How can a nanobody grip a surface that mixes exposed aromatic rings with charged side chains? This site on an MmcQ/YjbR family DNA-binding protein from Actinomycetota presents tryptophans, which tend to favor burial, alongside arginines and acidic residues, which are costly to remove from water without a polar partner.

Target sequence: MVQHDDDVPDELVEPLREICMGLPGVYEEQAWIGTRWRVRGRTFAHVLCIEPDHDIVYTRVAGGGRTEPLPLLTFRAPPDDLAALVSAGPPYFKGSWGRDVVVLVLPDDDVDWTEIAELVTESYCVLAPKKLVAQVRRPS

Starting nanobody: EVQLVESGGGLVQPGRSLTLSCAASGFTSPTQYMGWYRQAPGKQRELVAAIFDEHTKYADSVKGRFTISRDNAKNSIYLQMNSLRPEDTALYYCAAESGHDYMDYWGQGTQVTVSS

In silico complex, binder last:
């Protein structure tokens, strides 16, 4: 068994895996950093850990004083959802590398898996082919 | 369109240094996920170093010897390789996940050969 310090805790990966793998045509990969879920070669959800750093806005604003690596969930949002999530503020942030990317800093406990499932499912629907999307049972 | 072009490879003696460069085009801003992979003859491609925003990750075999960095003004990433060993000999690839279509893009690779 090989583990790295930047590995995402199983307590976070396992529920995300269950959510993501329940969607049509989804597969899991170890990414450059962390774990990602993809459909037809496109990443709709990615969980990773980063070290807290004063220059990284996610960790400064939403880190809560934690000194251990912080788990982030990144996903895609349709335009209305993107605006609402970013306007709501921390722990949600706009990702700078794509026009529809949201970054969520996951808490140590009390993760709202129902909300996560809704967000991840909508991200999938943004990226997946329409015929696969038609097979999805929308939670929201 | 996203394009990645590597350069900086070559033949060097053990213990020497090289800097690899990857020029990226078609990105509207620095990408979240970029990295360097390498593939030696007869072996599988392996991660060498990755950068997410400002966070970096390294393969255990290169920690302390290799450094990944990014220059947003030149739209480029770099791999500084110090204390090179014969086992570092490989074809080195730059790779990125595009923030436009969320697919992976790969360069054609640059050869690094470490030999006495």
């Amino acid at each position: 068994m090989v583990q790295h310090d930047d590995d995402v805790p199983d307590e976070l990966v396992e529920p995300l895996r269950e959510i993501c793998m329940g969607l049509p045509g989804v597969y899991e990969e170890q990414a450059w950093i962390g774990t990602r879920w993809r459909v037809r070669g496109r990443t709709f959800a990615h969980v990773l850990c980063i070290e807290p750093d004063h220059d990284i806005v996610y960790t400064r604003v939403a880190g809560g004083g934690r000194t251990e690596p912080l788990p982030l969930l990144t996903f895609r949002a349709p335009p209305d959802d993107l605006a609402a999530l970013v306007s709501a503020g921390p722990p949600y942030f706009k990702g700078s590398w794509g026009r529809d990317v949201v970054v969520l800093v996951l808490p140590d406990d009390d993760v709202d898996w129902t909300e996560i499932a809704e967000l991840v499912t909508e991200s999938y629907c943004v990226l997946a082919p329409k015929k696969l999307v038609a097979q999805v049972r929308r939670p929201s | 369109e996203v394009q990645l072009v590597e350069s900086g490879g070559g033949l060097v003696q053990p213990g020497r240094s090289l800097t690899l460069s990857c020029a990226a085009s078609g990105f509207t801003s620095p990408t979240q996920y970029m990295g360097w992979y390498r593939q030696a003859p007869g072996k599988q491609r392996e991660l060498v170093a990755a950068i997410f925003d400002e966070h970096t990750k390294y393969a255990d075999s290169v920690k302390g010897r290799f450094t990944i960095s990014r220059d947003n003004a030149k739209n480029s990433i770099y791999l500084q390789m110090n204390s090179l060993r014969p086992e570092d000999t490989a074809l080195y690839y730059c790779a990125a996940e595009s923030g436009h279509d969320y697919m992976d893009y790969w360069g054609q690779g640059t050869q690094v050969t470490v030999s006495s």

Residues are numbered sequentially along each chain, not by an antibody convention. All structures and outcomes here are computed predictions, with no binding measurements behind them.

At the start, the binder's CDR1 and CDR2 loops and nearby framework cover target Trp32 and Trp97, while CDR3 lies among the target's arginines. This design serves as the best design so far until a variant outranks it.

## Trial 1: Asp104Ile

Asp104Ile, in CDR3, ranks far lower than the start. The aspartate forms salt bridges with target Arg36 and Arg38, despite the like charge of target Glu29 nearby. Isoleucine cannot pair with either arginine, which may be why the variant has no reliable docked structure.

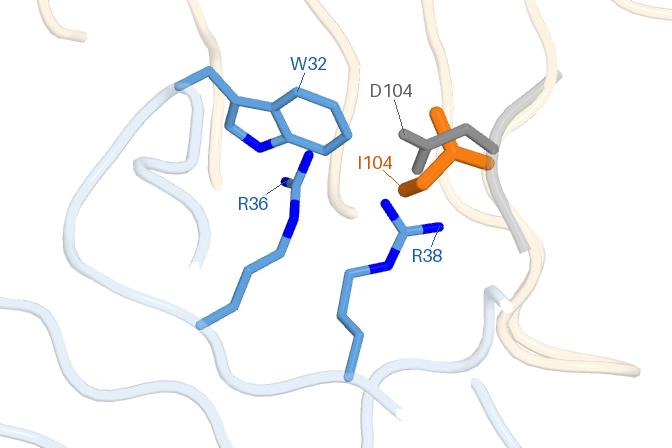
Asp104Ile beside target Trp32, Arg36 and Arg38, with the old side chain gray, the new one orange and target residues blue. Here and below, any dashes link polar atoms that lie close in one sampled model; the discussion ignores those that don't recur across predictions.

## Trial 2: Lys57Asp and Glu97Asp

Together, Lys57Asp in CDR2 and Glu97Asp in CDR3 are predicted to be severely damaging. The first reverses a charge that pairs with target Asp6. The second shortens a side chain that reaches target Arg36, Arg76 and Thr43. Either could be responsible, and the new contacts are uncertain.

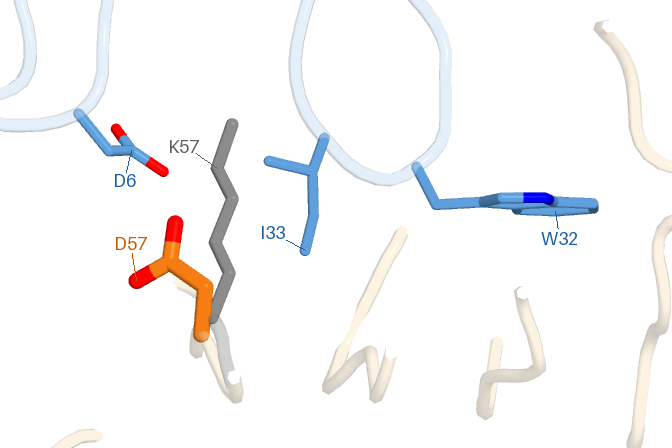
Lys57Asp, laid onto the earlier design's pose, near target Asp6, Trp32 and Ile33.

## Trial 3: His100Tyr

With His100Tyr in CDR3, the nanobody is much less likely to bind, by the model. Histidine hydrogen-bonds to target Arg99. The larger ring may fit poorly there, although the variant cannot be placed well enough to tell.

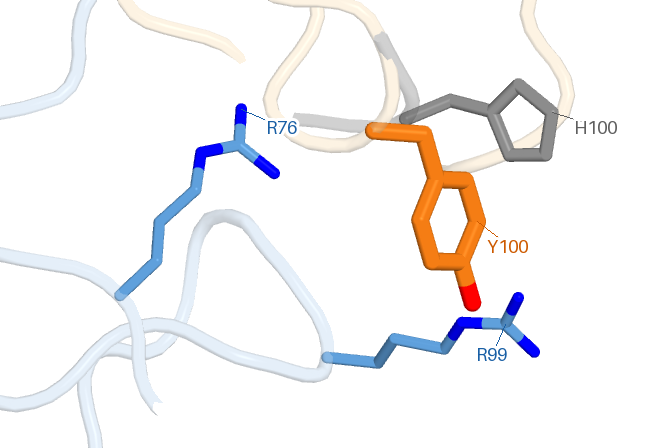
His100Tyr with target Arg76 and Arg99.

## Trial 4: Tyr102Glu

Tyr102Glu makes the modelled interaction much weaker. This CDR3 tyrosine rests against target Arg76, Asp100, Val101 and Leu127, hydrogen-bonds to that aspartate, and pairs its backbone with target Thr43. Glutamate yields no dependable arrangement, suggesting that a charge complementary to arginine cannot replace the ring's packing.

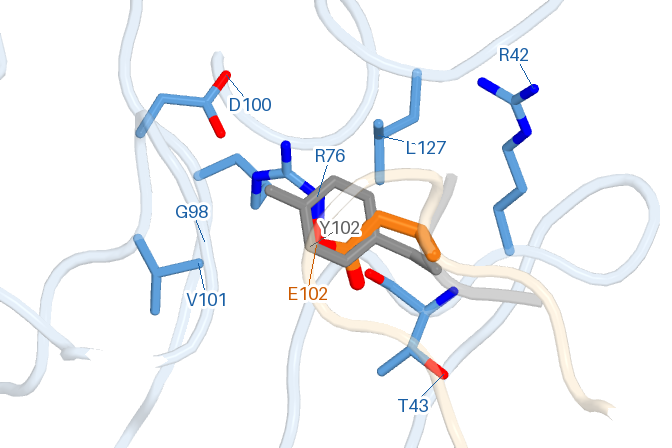
Tyr102Glu among target Thr43, Arg76, Asp100, Val101 and Leu127.

## Trial 5: Tyr102Asp

Tyr102Asp also ranks far below the start, and its placement is unresolved. Aspartate is shorter than glutamate and probably offers even less to the nonpolar side chains of target Val101 and Leu127.

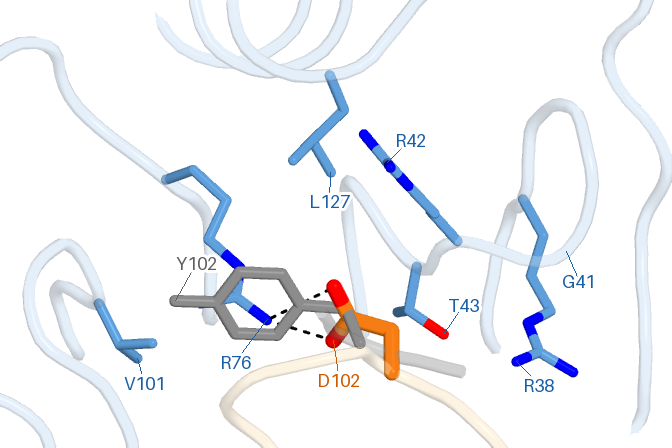
Tyr102Asp near target Thr43, Arg76, Val101 and Leu127.

## Trial 6: Ala50Val and Tyr102Arg

Combining Ala50Val with Tyr102Arg is predicted to be highly damaging. Valine adds bulk where CDR2 meets target Trp32, and arginine brings a positive charge to a position facing target Arg76. Crowding and repulsion are both plausible, but no trustworthy complex emerges and the two effects cannot be separated.

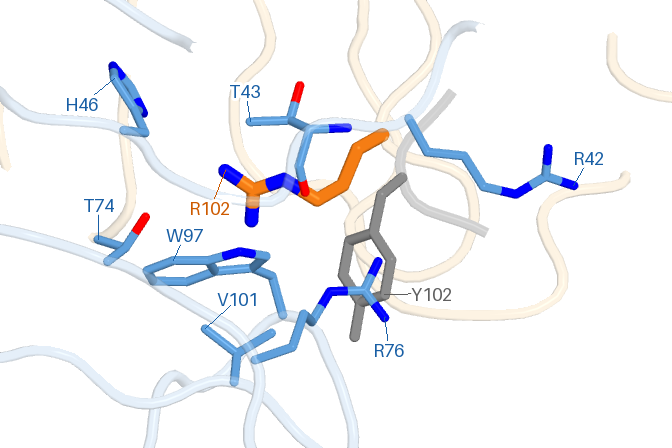
Tyr102Arg with target Thr43, Arg76, Trp97 and Val101.

## Trial 7: Asp104Trp

The modelled interaction gets far weaker with Asp104Trp, and its geometry is unclear. Like isoleucine, tryptophan lacks the charge to pair with target Arg36 and Arg38. Extra hydrophobic surface appears to be a poor exchange for those salt bridges.

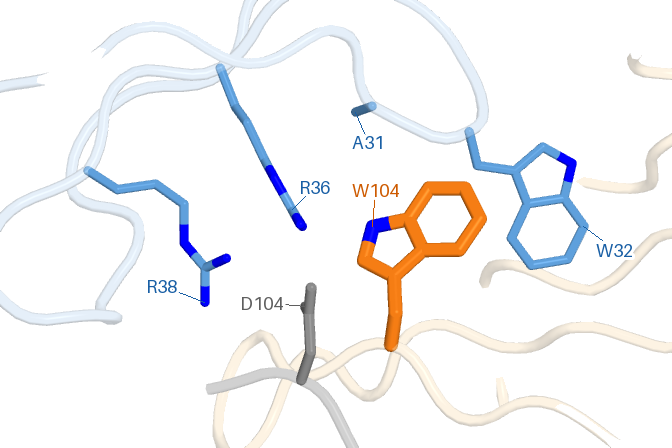
Asp104Trp beside target Ala31, Trp32, Arg36 and Arg38.

## Trial 8: Glu97Gln and Met103Gln

The CDR3 pair Glu97Gln and Met103Gln ranks much lower, leaving the start as the best design so far. Glutamine keeps glutamate's shape but lacks the charge that attracts target Arg36 and Arg76. It is also more polar than the methionine lying against target Arg42. Either change might explain why the model finds no convincing fit.

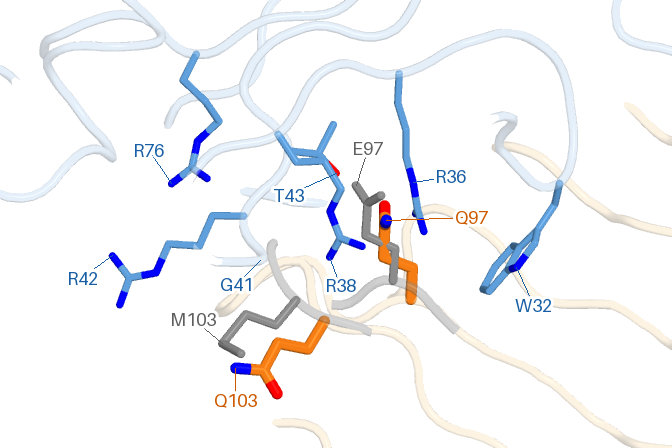
Glu97Gln and Met103Gln near target Arg36, Arg42, Thr43 and Arg76.

## Trial 9: Gln32Ser

Gln32Ser, in CDR1, is predicted to be advantageous and is carried forward. Both glutamine and the smaller serine touch target Trp97, so the contacts do not explain the gain.

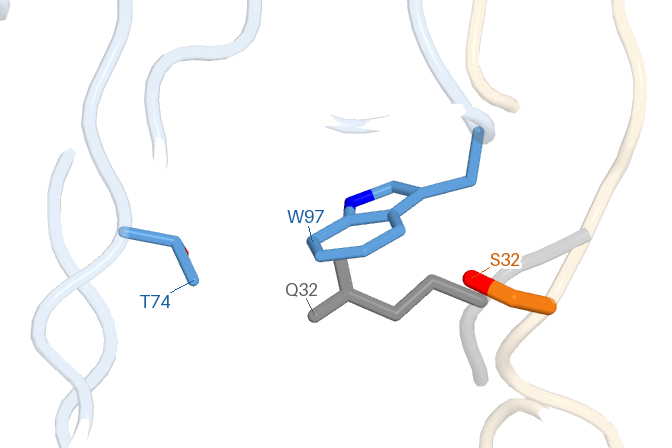
Gln32Ser with target Thr74 and Trp97.

## Trial 10: His100Asp

Adding His100Asp makes the modelled interaction stronger, giving a new best design so far. The hydrogen bond to target Arg99 now comes from this residue's backbone. Elsewhere, binder Ser29 meets target Gly98, and binder Pro30 forms a backbone hydrogen bond with that glycine. Binder Lys57 gives up target Ile33 and pairs with target Asp6, as it does in the start, while binder Phe52 leaves target Leu48.

A small acid may suit these positive surroundings better than histidine or tyrosine, even without a salt bridge of its own. One damaging substitution therefore does not rule out a position.

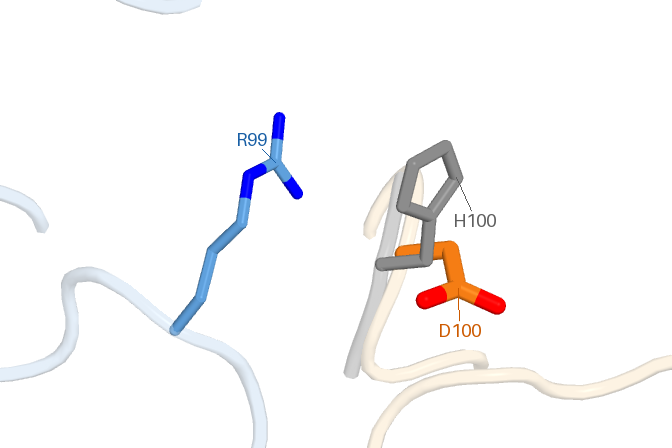
His100Asp beside target Arg99.

## Trial 11: Asp53Asn

Asp53Asn, in CDR2, is predicted to be tolerated, ranking about level with the best design so far, and is not kept. Asparagine retains the hydrogen bond to target Ser96 but loses the one to target Tyr58, while binder Tyr102 gains packing against target Thr43. The charge here seems dispensable.

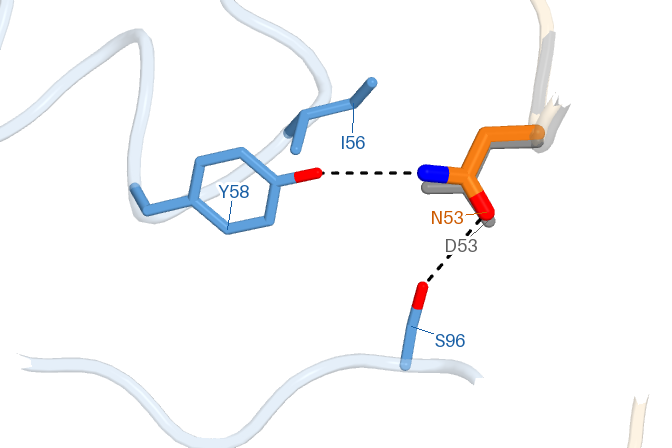
Asp53Asn with target Ile56, Tyr58 and Ser96.

## Trial 12: Ser29Asp and Met103Ile

With Ser29Asp and Met103Ile, the design is less likely to bind, by the model, so neither is retained. The new residues still touch target Gly98 and Arg42, respectively, and the backbone of binder Asp101 gains a hydrogen bond to that arginine. These contacts leave the decline unexplained.

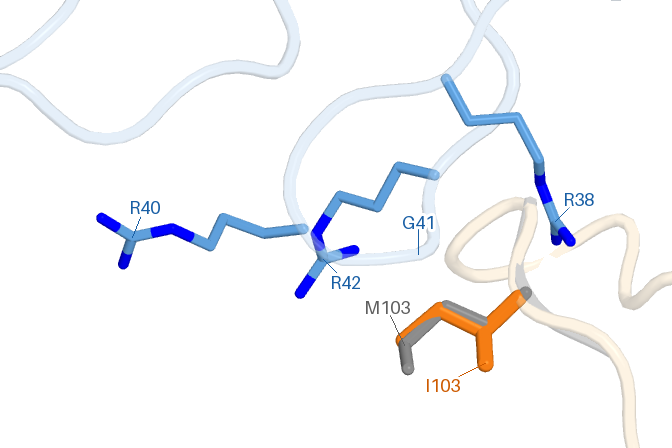
Met103Ile near target Arg38, Arg40, Gly41 and Arg42.

## Trial 13: Thr31Pro and Phe52Tyr

Thr31Pro in CDR1 and Phe52Tyr in CDR2 together rank higher, and both join the best design so far. Proline, like threonine, only grazes target Trp97. The ring at binder position 52 keeps target Trp32 but trades target Trp97 for Ile33.

Other contacts gather on target Trp32: binder Ser32 switches to it from target Trp97, binder Glu97 settles against it, and binder Lys57 hydrogen-bonds to its backbone. Better enclosure of this tryptophan may help, as may a loop stiffened by proline, but neither mutation can be credited alone.

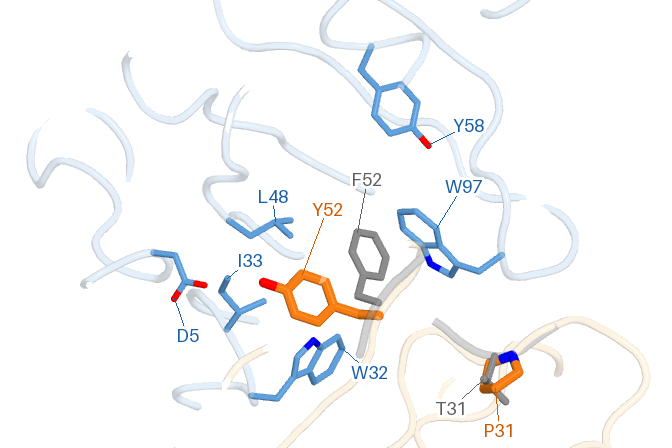
Phe52Tyr and Thr31Pro with target Trp32, Ile33 and Trp97.

## Trial 14: Tyr52His and Asp104Gln

Predicted binding becomes much weaker with Tyr52His and Asp104Gln. Histidine contacts target Trp97 instead of Trp32 and Ile33, and binder Ser32 and Glu97 also lose target Trp32. Glutamine replaces the salt bridges to target Arg36 and Arg38 with a hydrogen bond to the former. Harm from losing that charge would fit the other Asp104 variants, though both mutations may contribute.

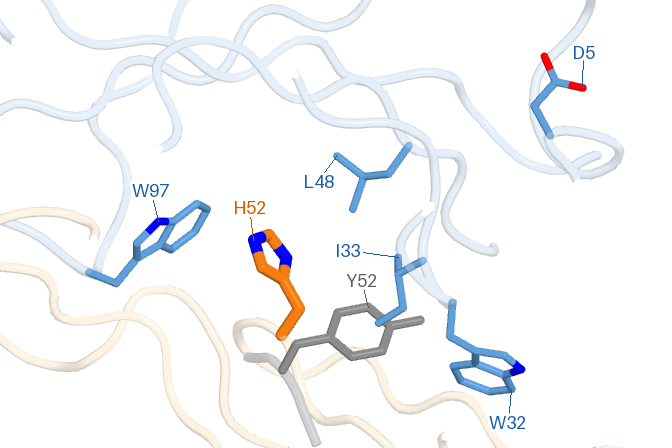
Tyr52His among target Trp32, Ile33, Leu48 and Trp97.

## Trial 15: Tyr33Ala and Gly99Ser

Tyr33Ala in CDR1 with Gly99Ser in CDR3 ranks far below the best design so far. Alanine still touches target Trp32, now joined by binder Tyr37 and Ala95, but offers much less surface than tyrosine. Serine lies against target Trp97 and lacks glycine's backbone hydrogen bond with target Arg99. CDR1 also loses its hold on target Gly98. The cost could come from reduced aromatic packing, disturbed backbone pairing or both.

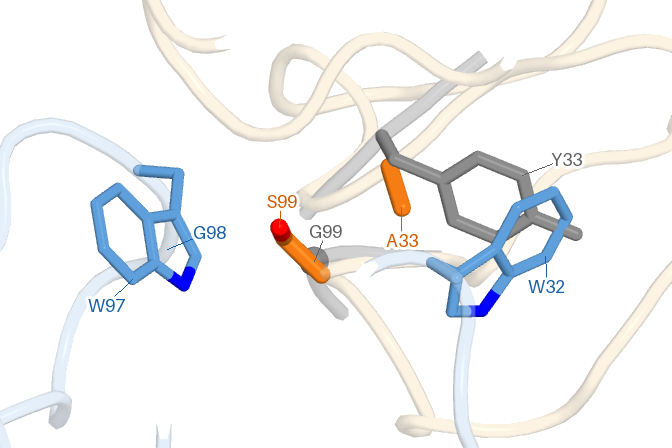
Gly99Ser and Tyr33Ala with target Trp32, Trp97 and Gly98.

## Trial 16: Tyr102Glu

Tyr102Glu, now made in the current best design, is again predicted to be severely damaging. Glutamate forms a salt bridge with target Arg76, but loses the packing against target Val101 and Leu127 and the backbone pairing with target Thr43. The binder shifts, and CDR1 comes away from target Gly98. A new salt bridge apparently cannot repay the loss of so well connected a ring.

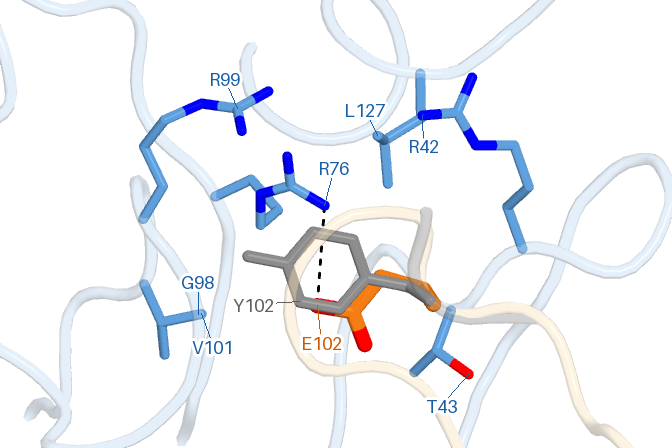
Tyr102Glu near target Arg42, Thr43, Arg76, Val101 and Leu127.

## Trial 17: Tyr52Leu

Tyr52Leu ranks lower and is not carried forward. Leucine keeps target Trp32 but exchanges target Ile33 for Trp97, and binder Ser32 returns from target Trp32 to Trp97. Binder Glu97 gains a salt bridge with target Arg76, without rescuing the result. This single change suggests that tyrosine fits here better than a smaller aliphatic side chain.

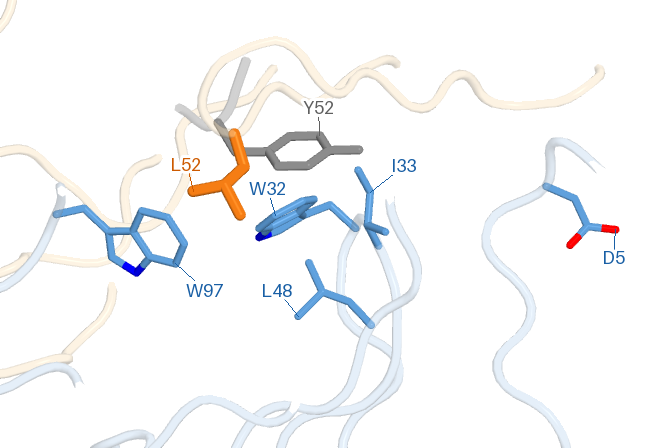
Tyr52Leu beside target Trp32, Ile33 and Trp97.

## What the target wants from a binder

The best design overall comes from trial 13. It carries Thr31Pro, Gln32Ser, Phe52Tyr and His100Asp, ranks far above the start, and has a confidently predicted interface.

Final nanobody: EVQLVESGGGLVQPGRSLTLSCAASGFTSPPSYMGWYRQAPGKQRELVAAIYDEHTKYADSVKGRFTISRDNAKNSIYLQMNSLRPEDTALYYCAAESGDDYMDYWGQGTQVTVSS

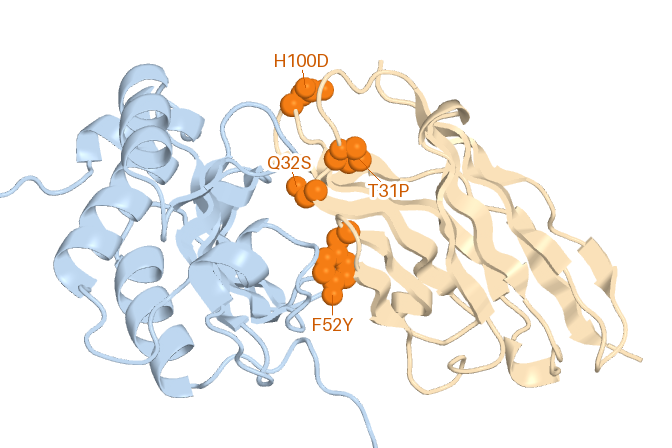
The whole final complex, with the target pale blue, the binder pale orange and side chains that differ from the start as orange spheres.

The predictions favor an acidic CDR3 built around an aromatic anchor. Binder Tyr102 lies against target Arg76, Val101 and Leu127 and pairs its backbone with target Thr43, while binder Asp104 engages target Arg36 and Arg38. Aspartate is also preferred at binder position 100. Binder Glu97 and Gly99 look worth keeping, although they are changed only alongside other mutations.

Around target Trp32, the predictions favor close packing, with tyrosine at binder position 52, a small serine at 32 and probably tyrosine at 33. Proline at binder position 31 is compatible with this arrangement, but its own contribution is unknown. Binder position 53 accepts either aspartate or asparagine.

The binder changes to avoid, by the model, are charged replacements for Tyr102, hydrophobic replacements for Asp104, tyrosine at position 100 and leucine at 52. On this target, complementary charge appears to help only when aromatic packing and backbone hydrogen bonds are preserved.